Side-chain replacements in a minibinder against Hsp90

The target is heat-shock protein Hsp90 from Lentisphaerota.

Target sequence: MNKNELSETVKEMIAAPSCCKELKDAGQNYLNALGTDAEKTAAAALLQEIREDVCTLDQTIPFFESELGTQIFGAERAKAMAAHAREIKAQGAKWCDCPACAAGVKILENASVPV

Starting binder sequence: GFMKELERLVEEFFEALKNKDEKLAFKVFIKIFLLAKKEKGPKVFESEEGTNKGFILFKYYLRLLFKLRKGKLEEGLEESKKRLIEIIEAIVNQ

Predicted structure:
Amino acid sequence: MNKNELSETVKEMIAAPSCCKELKDAGQNYLNALGTDAEKTAAAALLQEIREDVCTLDQTIPFFESELGTQIFGAERAKAMAAHAREIKAQGAKWCDCPACAAGVKILENASVPV
Amino acid sequence: GFMKELERLVEEFFEALKNKDEKLAFKVFIKIFLLAKKEKGPKVFESEEGTNKGFILFKYYLRLLFKLRKGKLEEGLEESKKRLIEIIEAIVNQ
């Protein structure tokens, strides 16, 4: 992933409705630091923030199947979300595929490319 | 009112976390979700927007657990409480 692809993925991630404020701020700080001496430091901070905010399917499946998931989303929707999560896990996915997590994981998996 | 109850639950939640009582913290966290449903209505989380905000709240809970397990919960504790209140306010004011 080159810098242009990375910055576009960061924009996608922070625009996602499921993106929390902390991750949004870290992403915006990285975008603001592009081309400056602060770029590498902002990139490292962004990667650390992503690691703290993305969810695995092993985290989300129990949530959707729990009393909490039922209380938040109703039994029908919680079951559908759990079924989706189990389906993609069976296909080999490790991570939650909500827009914020999908973009964040894409960044993490490609972060070994120098930035 | 709603804000007084929310502030009380948030304090109770962070006290449970500080005592490393994760089971109690989770129970109090459920009460915060129920408070949001009581304030906004039983379907507050069922819209597309409500679902996304429910996810943000869940992810924030996981973030606080990771801070606790790394011994960093006390760093910015008051800001963490304000952030949780802000997330809940965004849910009920959507």

All structures and effects described here come from computational prediction, and none has been confirmed by experiment.

1. The first step applies T51F/K82N to the starting binder. T51, in helix 3, lies against target F73 and hydrogen-bonds to target R77, while K82 in helix 4 makes no lasting contact. The prediction is essentially unchanged, so the starting design remains the incumbent. F51 touches target F73, R77 and M81 but lacks the hydrogen bond, and N82 stays out of the interface. Added packing may simply offset the lost polar interaction.

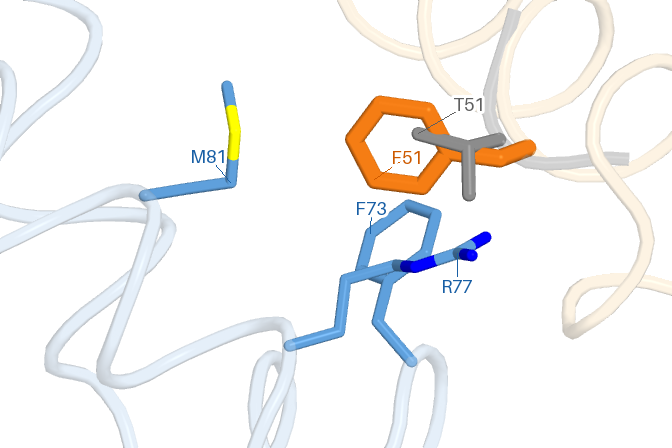
T51F beside target F73, R77 and M81, with the old side chain in gray, the new one in orange and target residues in blue. Each close-up shows one of several predicted models, with close polar atoms joined by dashes; the description keeps to bonds found in a majority of the models.

2. F33V shrinks a helix 2 side chain that rests on target L68 and I72. The predicted gain is large, and this variant becomes the incumbent. V33 sits against target Q71 and I72. Along the same helix, binder F26 picks up target S66 and E67, and binder I30 reaches target Q71. A compact hydrophobic group probably lets helix 2 settle against the target in a way the ring does not.

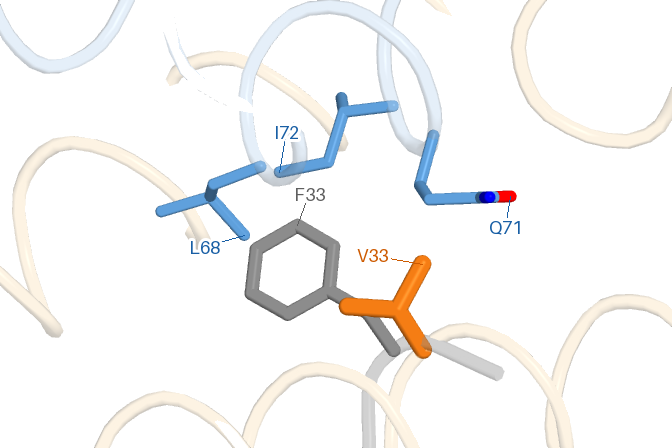
F33V with target L68, Q71 and I72.

3. F26M/F66Y changes two aromatic residues: F26 in helix 2, which covers target S66, E67 and L68, and F66 in helix 3, which meets target Q59. Binding is predicted to be about the same, and neither replacement is kept. M26 retains target S66 and L68, whereas Y66 only grazes Q59. The contacts given up seem to matter little, although opposing effects could be hidden in the pair.

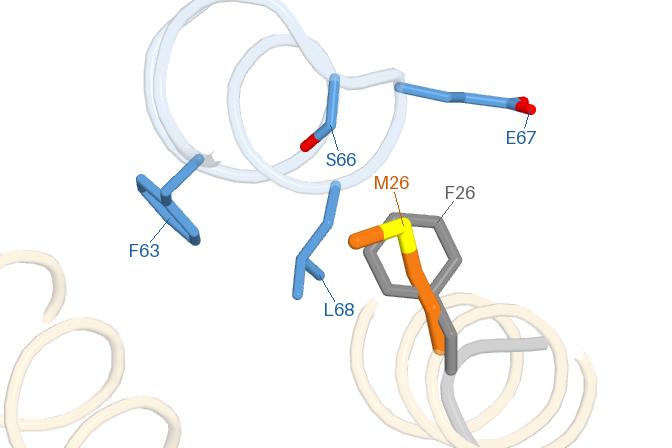
F26M with target F63, S66, E67 and L68.

4. V33S puts a small polar residue where the binder's valine contacts target Q71 and I72. The predicted effect is negative, so valine stays. S33 just brushes target L68 and Q71, and binder I30 loses its contact with Q71. Taken with step 2, this suggests that being small is not enough: position 33 also needs sufficient nonpolar surface to reach the target's I72.

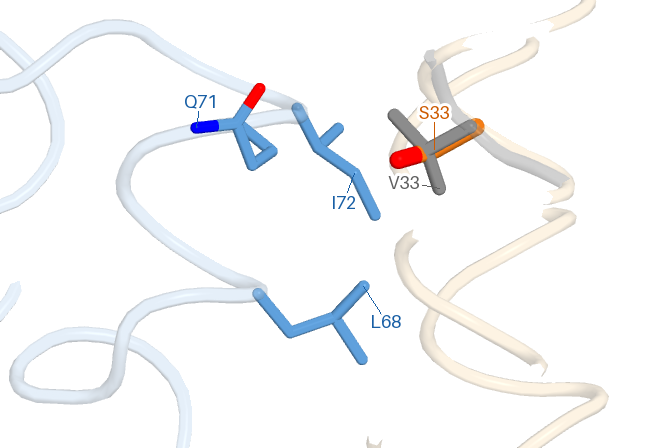
V33S near target L68, Q71 and I72.

5. In L62F/R83D, the helix 3 leucine has only light contact with target C55, Q59 and T60, while the helix 4 arginine leans on target K21 and forms a salt bridge with target E22. The variant is predicted to bind worse and is dropped. F62 finds target Q59 and F63, but D83 places a negative charge near E22, and binder R63 trades its bridge to target E52 for one to E22. Charge repulsion is a plausible cause, though the bulkier residue at 62 may contribute.

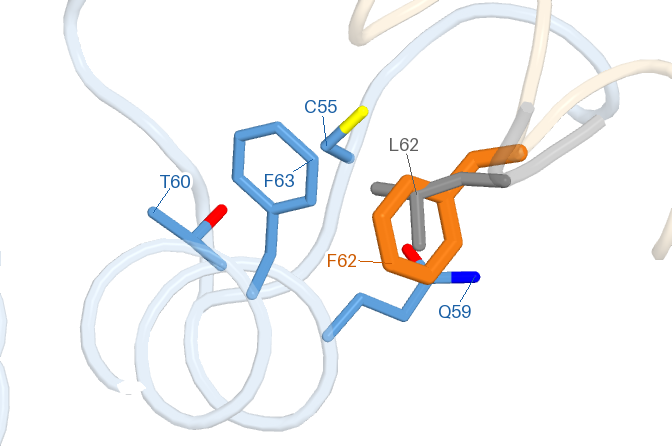
L62F among target C55, Q59, T60 and F63.

6. F55M replaces a helix 3 ring that sits against target F64, F73 and M81. The result is a predicted gain, and M55 joins the incumbent. Methionine keeps target F64 and F73 and touches S18 in place of M81. Binder K37, F58 and L62 also gain packing against target Q71, I72 and T60, respectively. A flexible hydrophobic chain may fit this aromatic patch more easily, allowing its neighbours to seat better.

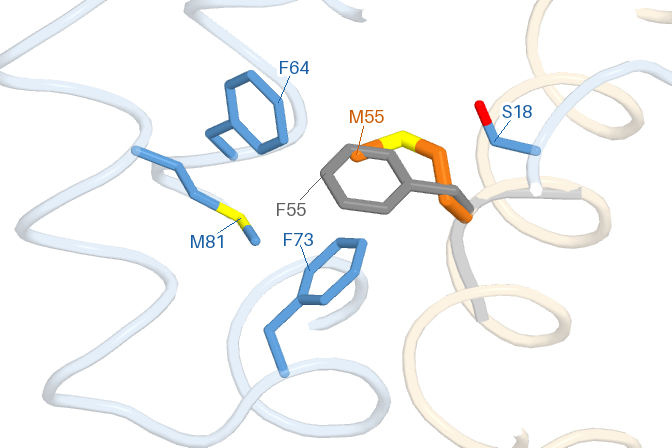
F55M with target S18, F64, F73 and M81.

7. F66G removes the helix 3 side chain that lies on target Q59. The predicted effect is neutral, and the incumbent stands. G66 has no persistent partner on the target, while binder L62 gains target C55. Since even glycine, which generally destabilizes helices, is tolerated, the ring appears to contribute little.

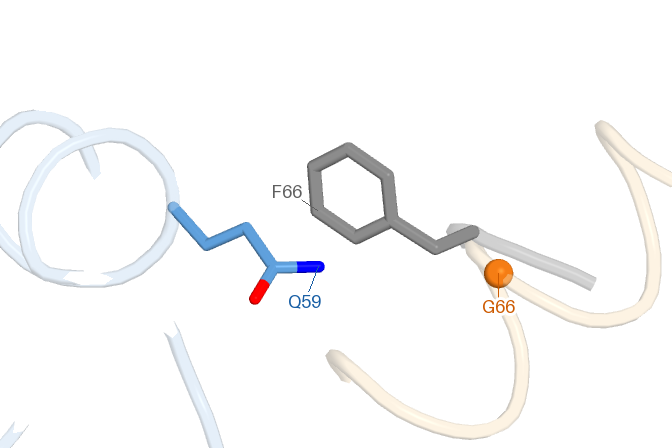
F66G next to target Q59.

8. F66S exchanges the same phenylalanine, still against target Q59, for serine. Predicted binding hardly moves, and the replacement is not adopted in this step. S66 of the binder makes no regular contact with the target, and nothing shifts elsewhere. This supports reading position 66 as peripheral to the interface.

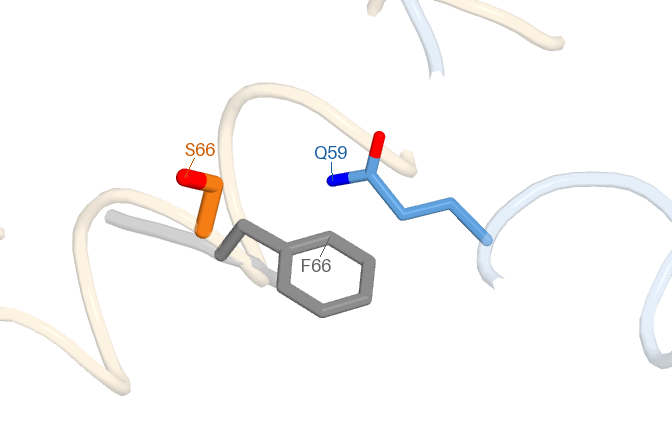
F66S next to target Q59.

9. K37Y alters a helix 2 lysine that lies along target Q71 and hydrogen-bonds to both its backbone and its side chain. There is no clear predicted change, so lysine remains. Y37 preserves the packing and the backbone bond but not the other bond, and binder F26 loses target S66. Tyrosine apparently reproduces enough of the lysine's role to break even.

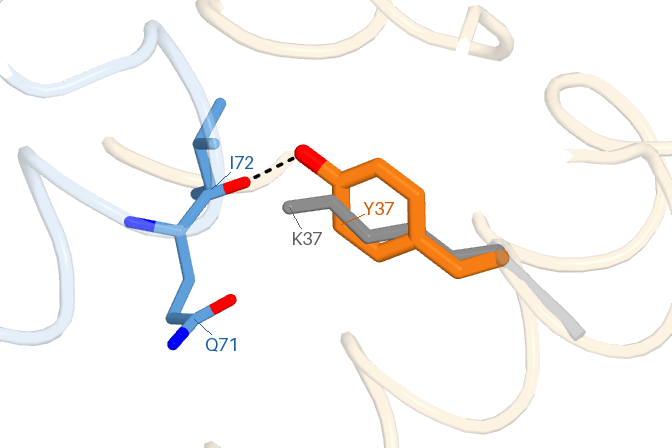
K37Y with target Q71 and I72.

10. R63P substitutes proline for the helix 3 arginine that forms salt bridges with target E49 and D53. The predicted loss is large, and the incumbent is retained. P63 scarcely reaches target E52, both bridges vanish, and binder F26 and I30 lose contacts over in helix 2. Two problems probably combine: the target's acidic patch loses its positive partner, and proline, lacking a backbone NH, disturbs the helix that carries much of the interface.

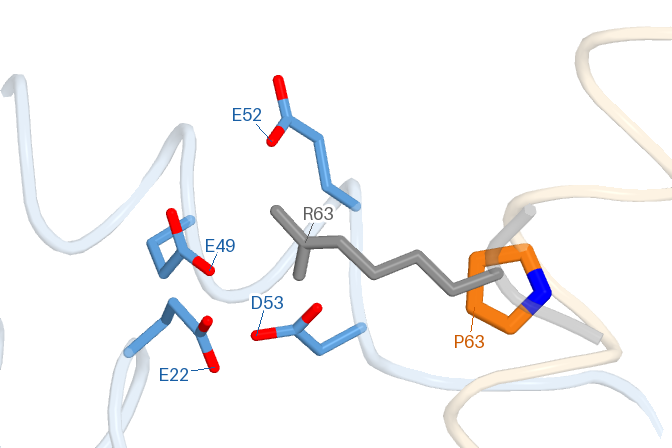
R63P with target E22, E49, E52 and D53.

11. F45Y/L62D pairs a loop replacement with one in helix 3. F45 touches target I72 and has a backbone hydrogen bond to target R77, and L62 now rests on target T60 and F63. This variant is predicted to bind worse, so both are discarded. Y45 keeps I72 without the hydrogen bond, and D62 contacts only target Q59. Putting a carboxylate in place of nonpolar packing is likely to be costly, but the two effects cannot be separated.

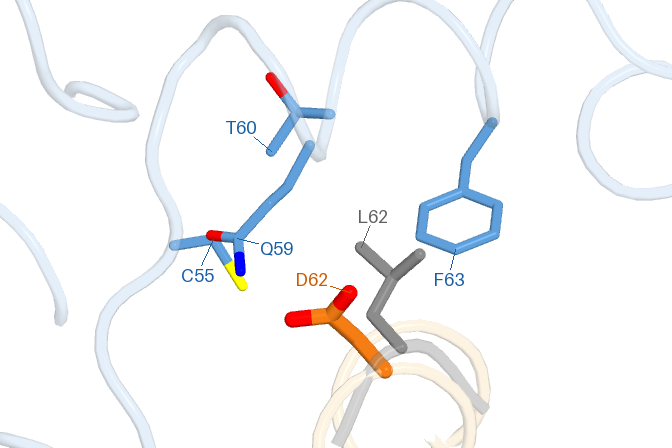
L62D among target C55, Q59, T60 and F63.

12. F58M acts on a helix 3 ring surrounded by target F63, F64, L68, I72 and F73. Here the predicted effect is positive, giving a new incumbent. M58 holds on to the target's phenylalanines and lets go of L68 and I72. Binder M55 gains target C98 and binder L62 gains target C55 and Q59, though a few other contacts lapse. As at position 55, a pliable nonpolar chain may improve the fit of the whole helix, even while touching less itself.

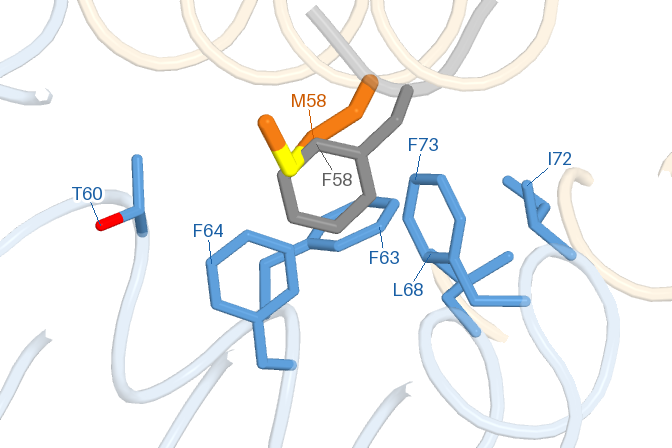
F58M with target T60, F63, F64, L68, I72 and F73.

13. N52Y enlarges a helix 3 residue that contacts P17 in a target loop. The prediction comes out about level, and asparagine is kept. Y52 spans target P17 and S18, while binder M55 loses target C98. One contact may be paying for the other, so extending a side chain need not improve the interface overall.

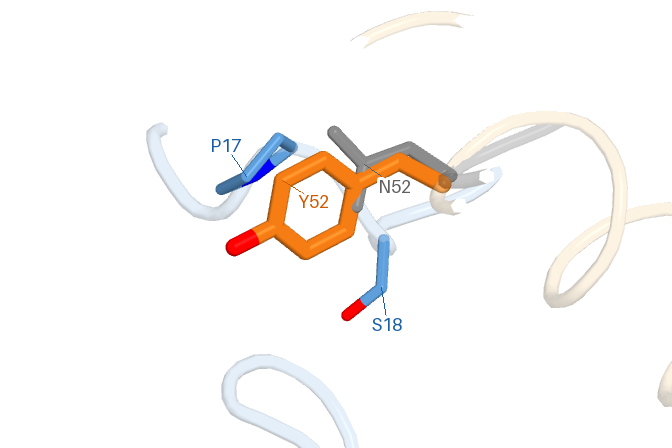
N52Y beside target P17 and S18.

14. E46D shortens an acidic residue in a binder loop that only skims target R77. No appreciable effect is predicted, and the incumbent carries on. D46 has the same marginal contact with R77. With the charge preserved and so little contact at stake, side-chain length probably makes little difference.

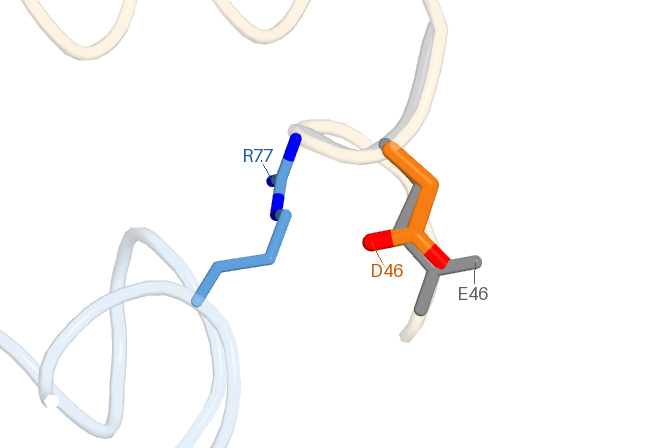
E46D beside target R77.

15. F26E introduces a negative charge where the helix 2 ring covers target S66, E67 and L68. The variant is predicted to bind about as well as the incumbent, which keeps F26. E26 makes only glancing contact with those same residues. Together with step 3, this suggests that the ring's packing is dispensable, however substantial it looks in the model.

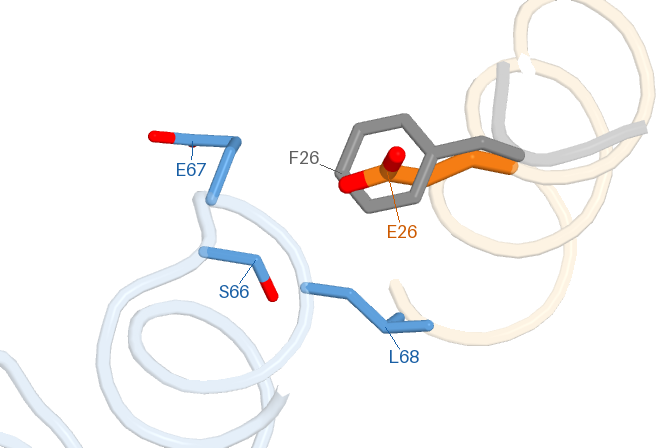
F26E with target S66, E67 and L68.

16. L57F/Y61F changes two residues a turn apart in helix 3. L57 touches target I72, and Y61 lies against target F63 and L68. A predicted loss follows, and the pair is set aside. Both new phenylalanines keep the partners of the residues they replace, so the contacts do not explain the result. Extra bulk at 57 or the missing hydroxyl at 61 could be responsible.

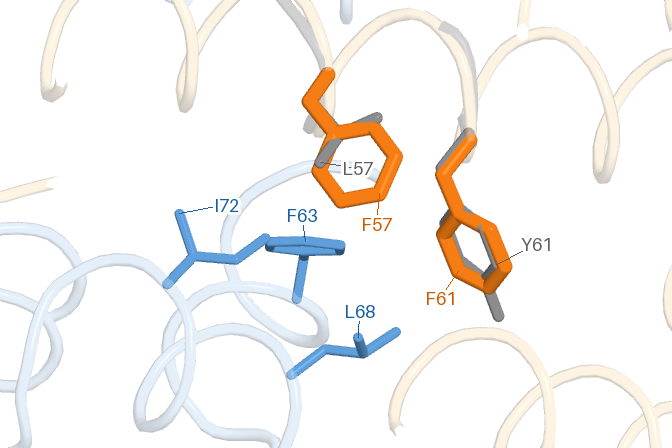
L57F/Y61F with target F63, L68 and I72.

17. M58H places histidine where the binder's methionine nestles among target F63, F64 and F73. The predicted effect is negative, leaving M58 in place. H58 reaches the same aromatic residues, although binder L62 loses target T60. Burying a polar imidazole among nonpolar rings is probably unfavorable. Methionine now outperforms both ring-bearing residues seen here, which is consistent with a preference for flexibility as well as hydrophobicity.

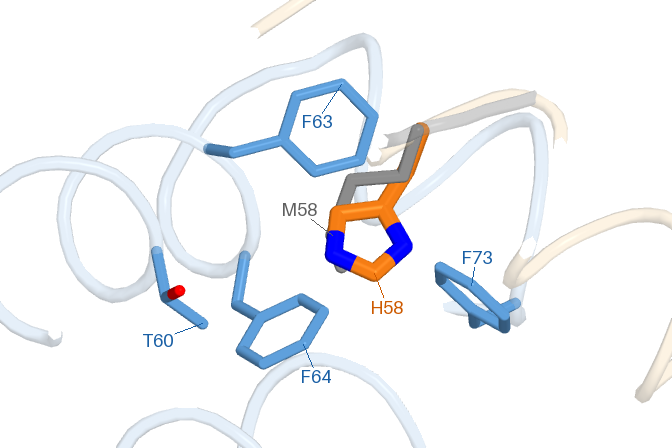
M58H with target T60, F63, F64 and F73.

18. R63K/F66S makes two replacements in helix 3. In the incumbent, R63 bridges to target E49, E52 and D53 and also lies against E52, while F66 has only a faint contact with target Q59. The pair is predicted to bind better, and both are carried forward. K63 keeps the bridges to E49 and D53 but leaves E52, and the new serine stays marginal at Q59. Because F66S alone is neutral in step 8, lysine is the likelier contributor, though that comparison uses an earlier incumbent. The contacts do not show why it would be preferred.

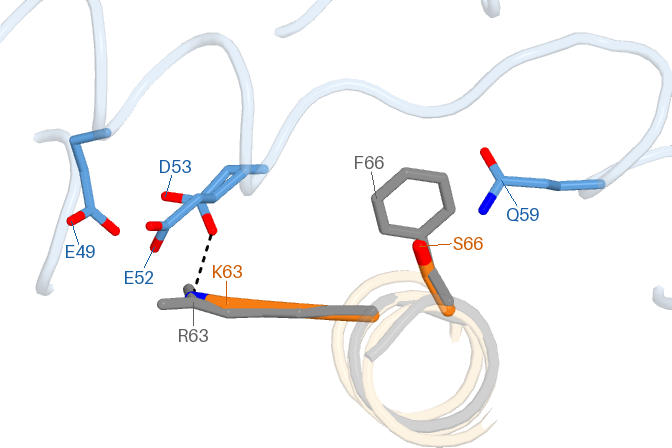
R63K/F66S with target E49, E52, D53 and Q59.

19. K59Y replaces a helix 3 lysine that hydrogen-bonds to the backbone of target S18 and runs alongside target C55 and C101. The outcome is a predicted loss, so the incumbent is unchanged. Y59 spreads over target C55, C96, C98 and C101, but the hydrogen bond is gone and binder M55 loses target C98. Broader packing on the cysteines apparently fails to make up for the lysine's polar anchor.

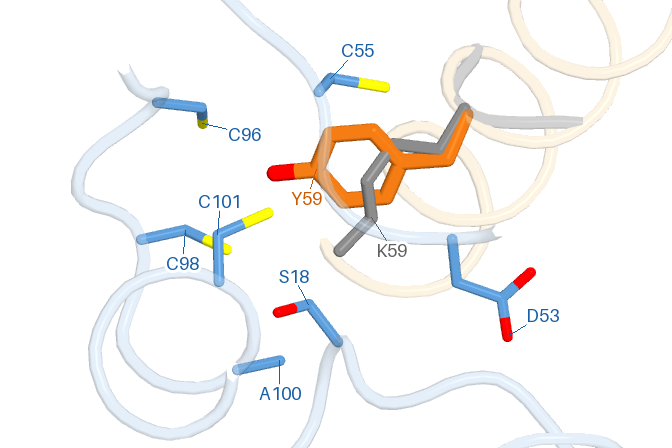
K59Y with target S18, D53, C55, C96, C98, A100 and C101.

The best design overall is the incumbent from step 18, carrying F33V/F55M/F58M/R63K/F66S. It is predicted to bind far better than the start, and its interface is modelled with confidence.

Final binder sequence: GFMKELERLVEEFFEALKNKDEKLAFKVFIKIVLLAKKEKGPKVFESEEGTNKGMILMKYYLKLLSKLRKGKLEEGLEESKKRLIEIIEAIVNQ

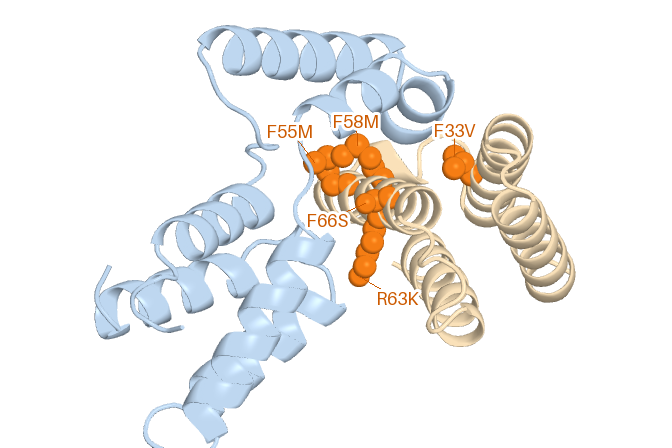
The whole final complex, with the target in pale blue, the binder in pale orange and the side chains that differ from the start as orange spheres.

For this target, the predictions favor an interface built around binder helix 3. Positions 55 and 58 do best with flexible, nonpolar methionines against the target's aromatic patch of F63, F64 and F73. Position 63 suits a positive charge facing target E49 and D53, with lysine in the best design, and position 59 suits a lysine that can reach the backbone of target S18. On helix 2, position 33 favors a compact hydrophobe against target Q71 and I72, with valine ahead of both phenylalanine and serine.

The predictions argue most strongly against proline at binder position 63, and also against histidine at 58 and tyrosine at 59. Keeping binder F45, L57, Y61, L62 and R83 is prudent, as is avoiding an acidic residue beside target E22, although that evidence comes only from paired replacements. Binder positions 26, 37, 46, 51, 52, 66 and 82 tolerate the replacements tried with little predicted change, so they appear to offer the most freedom.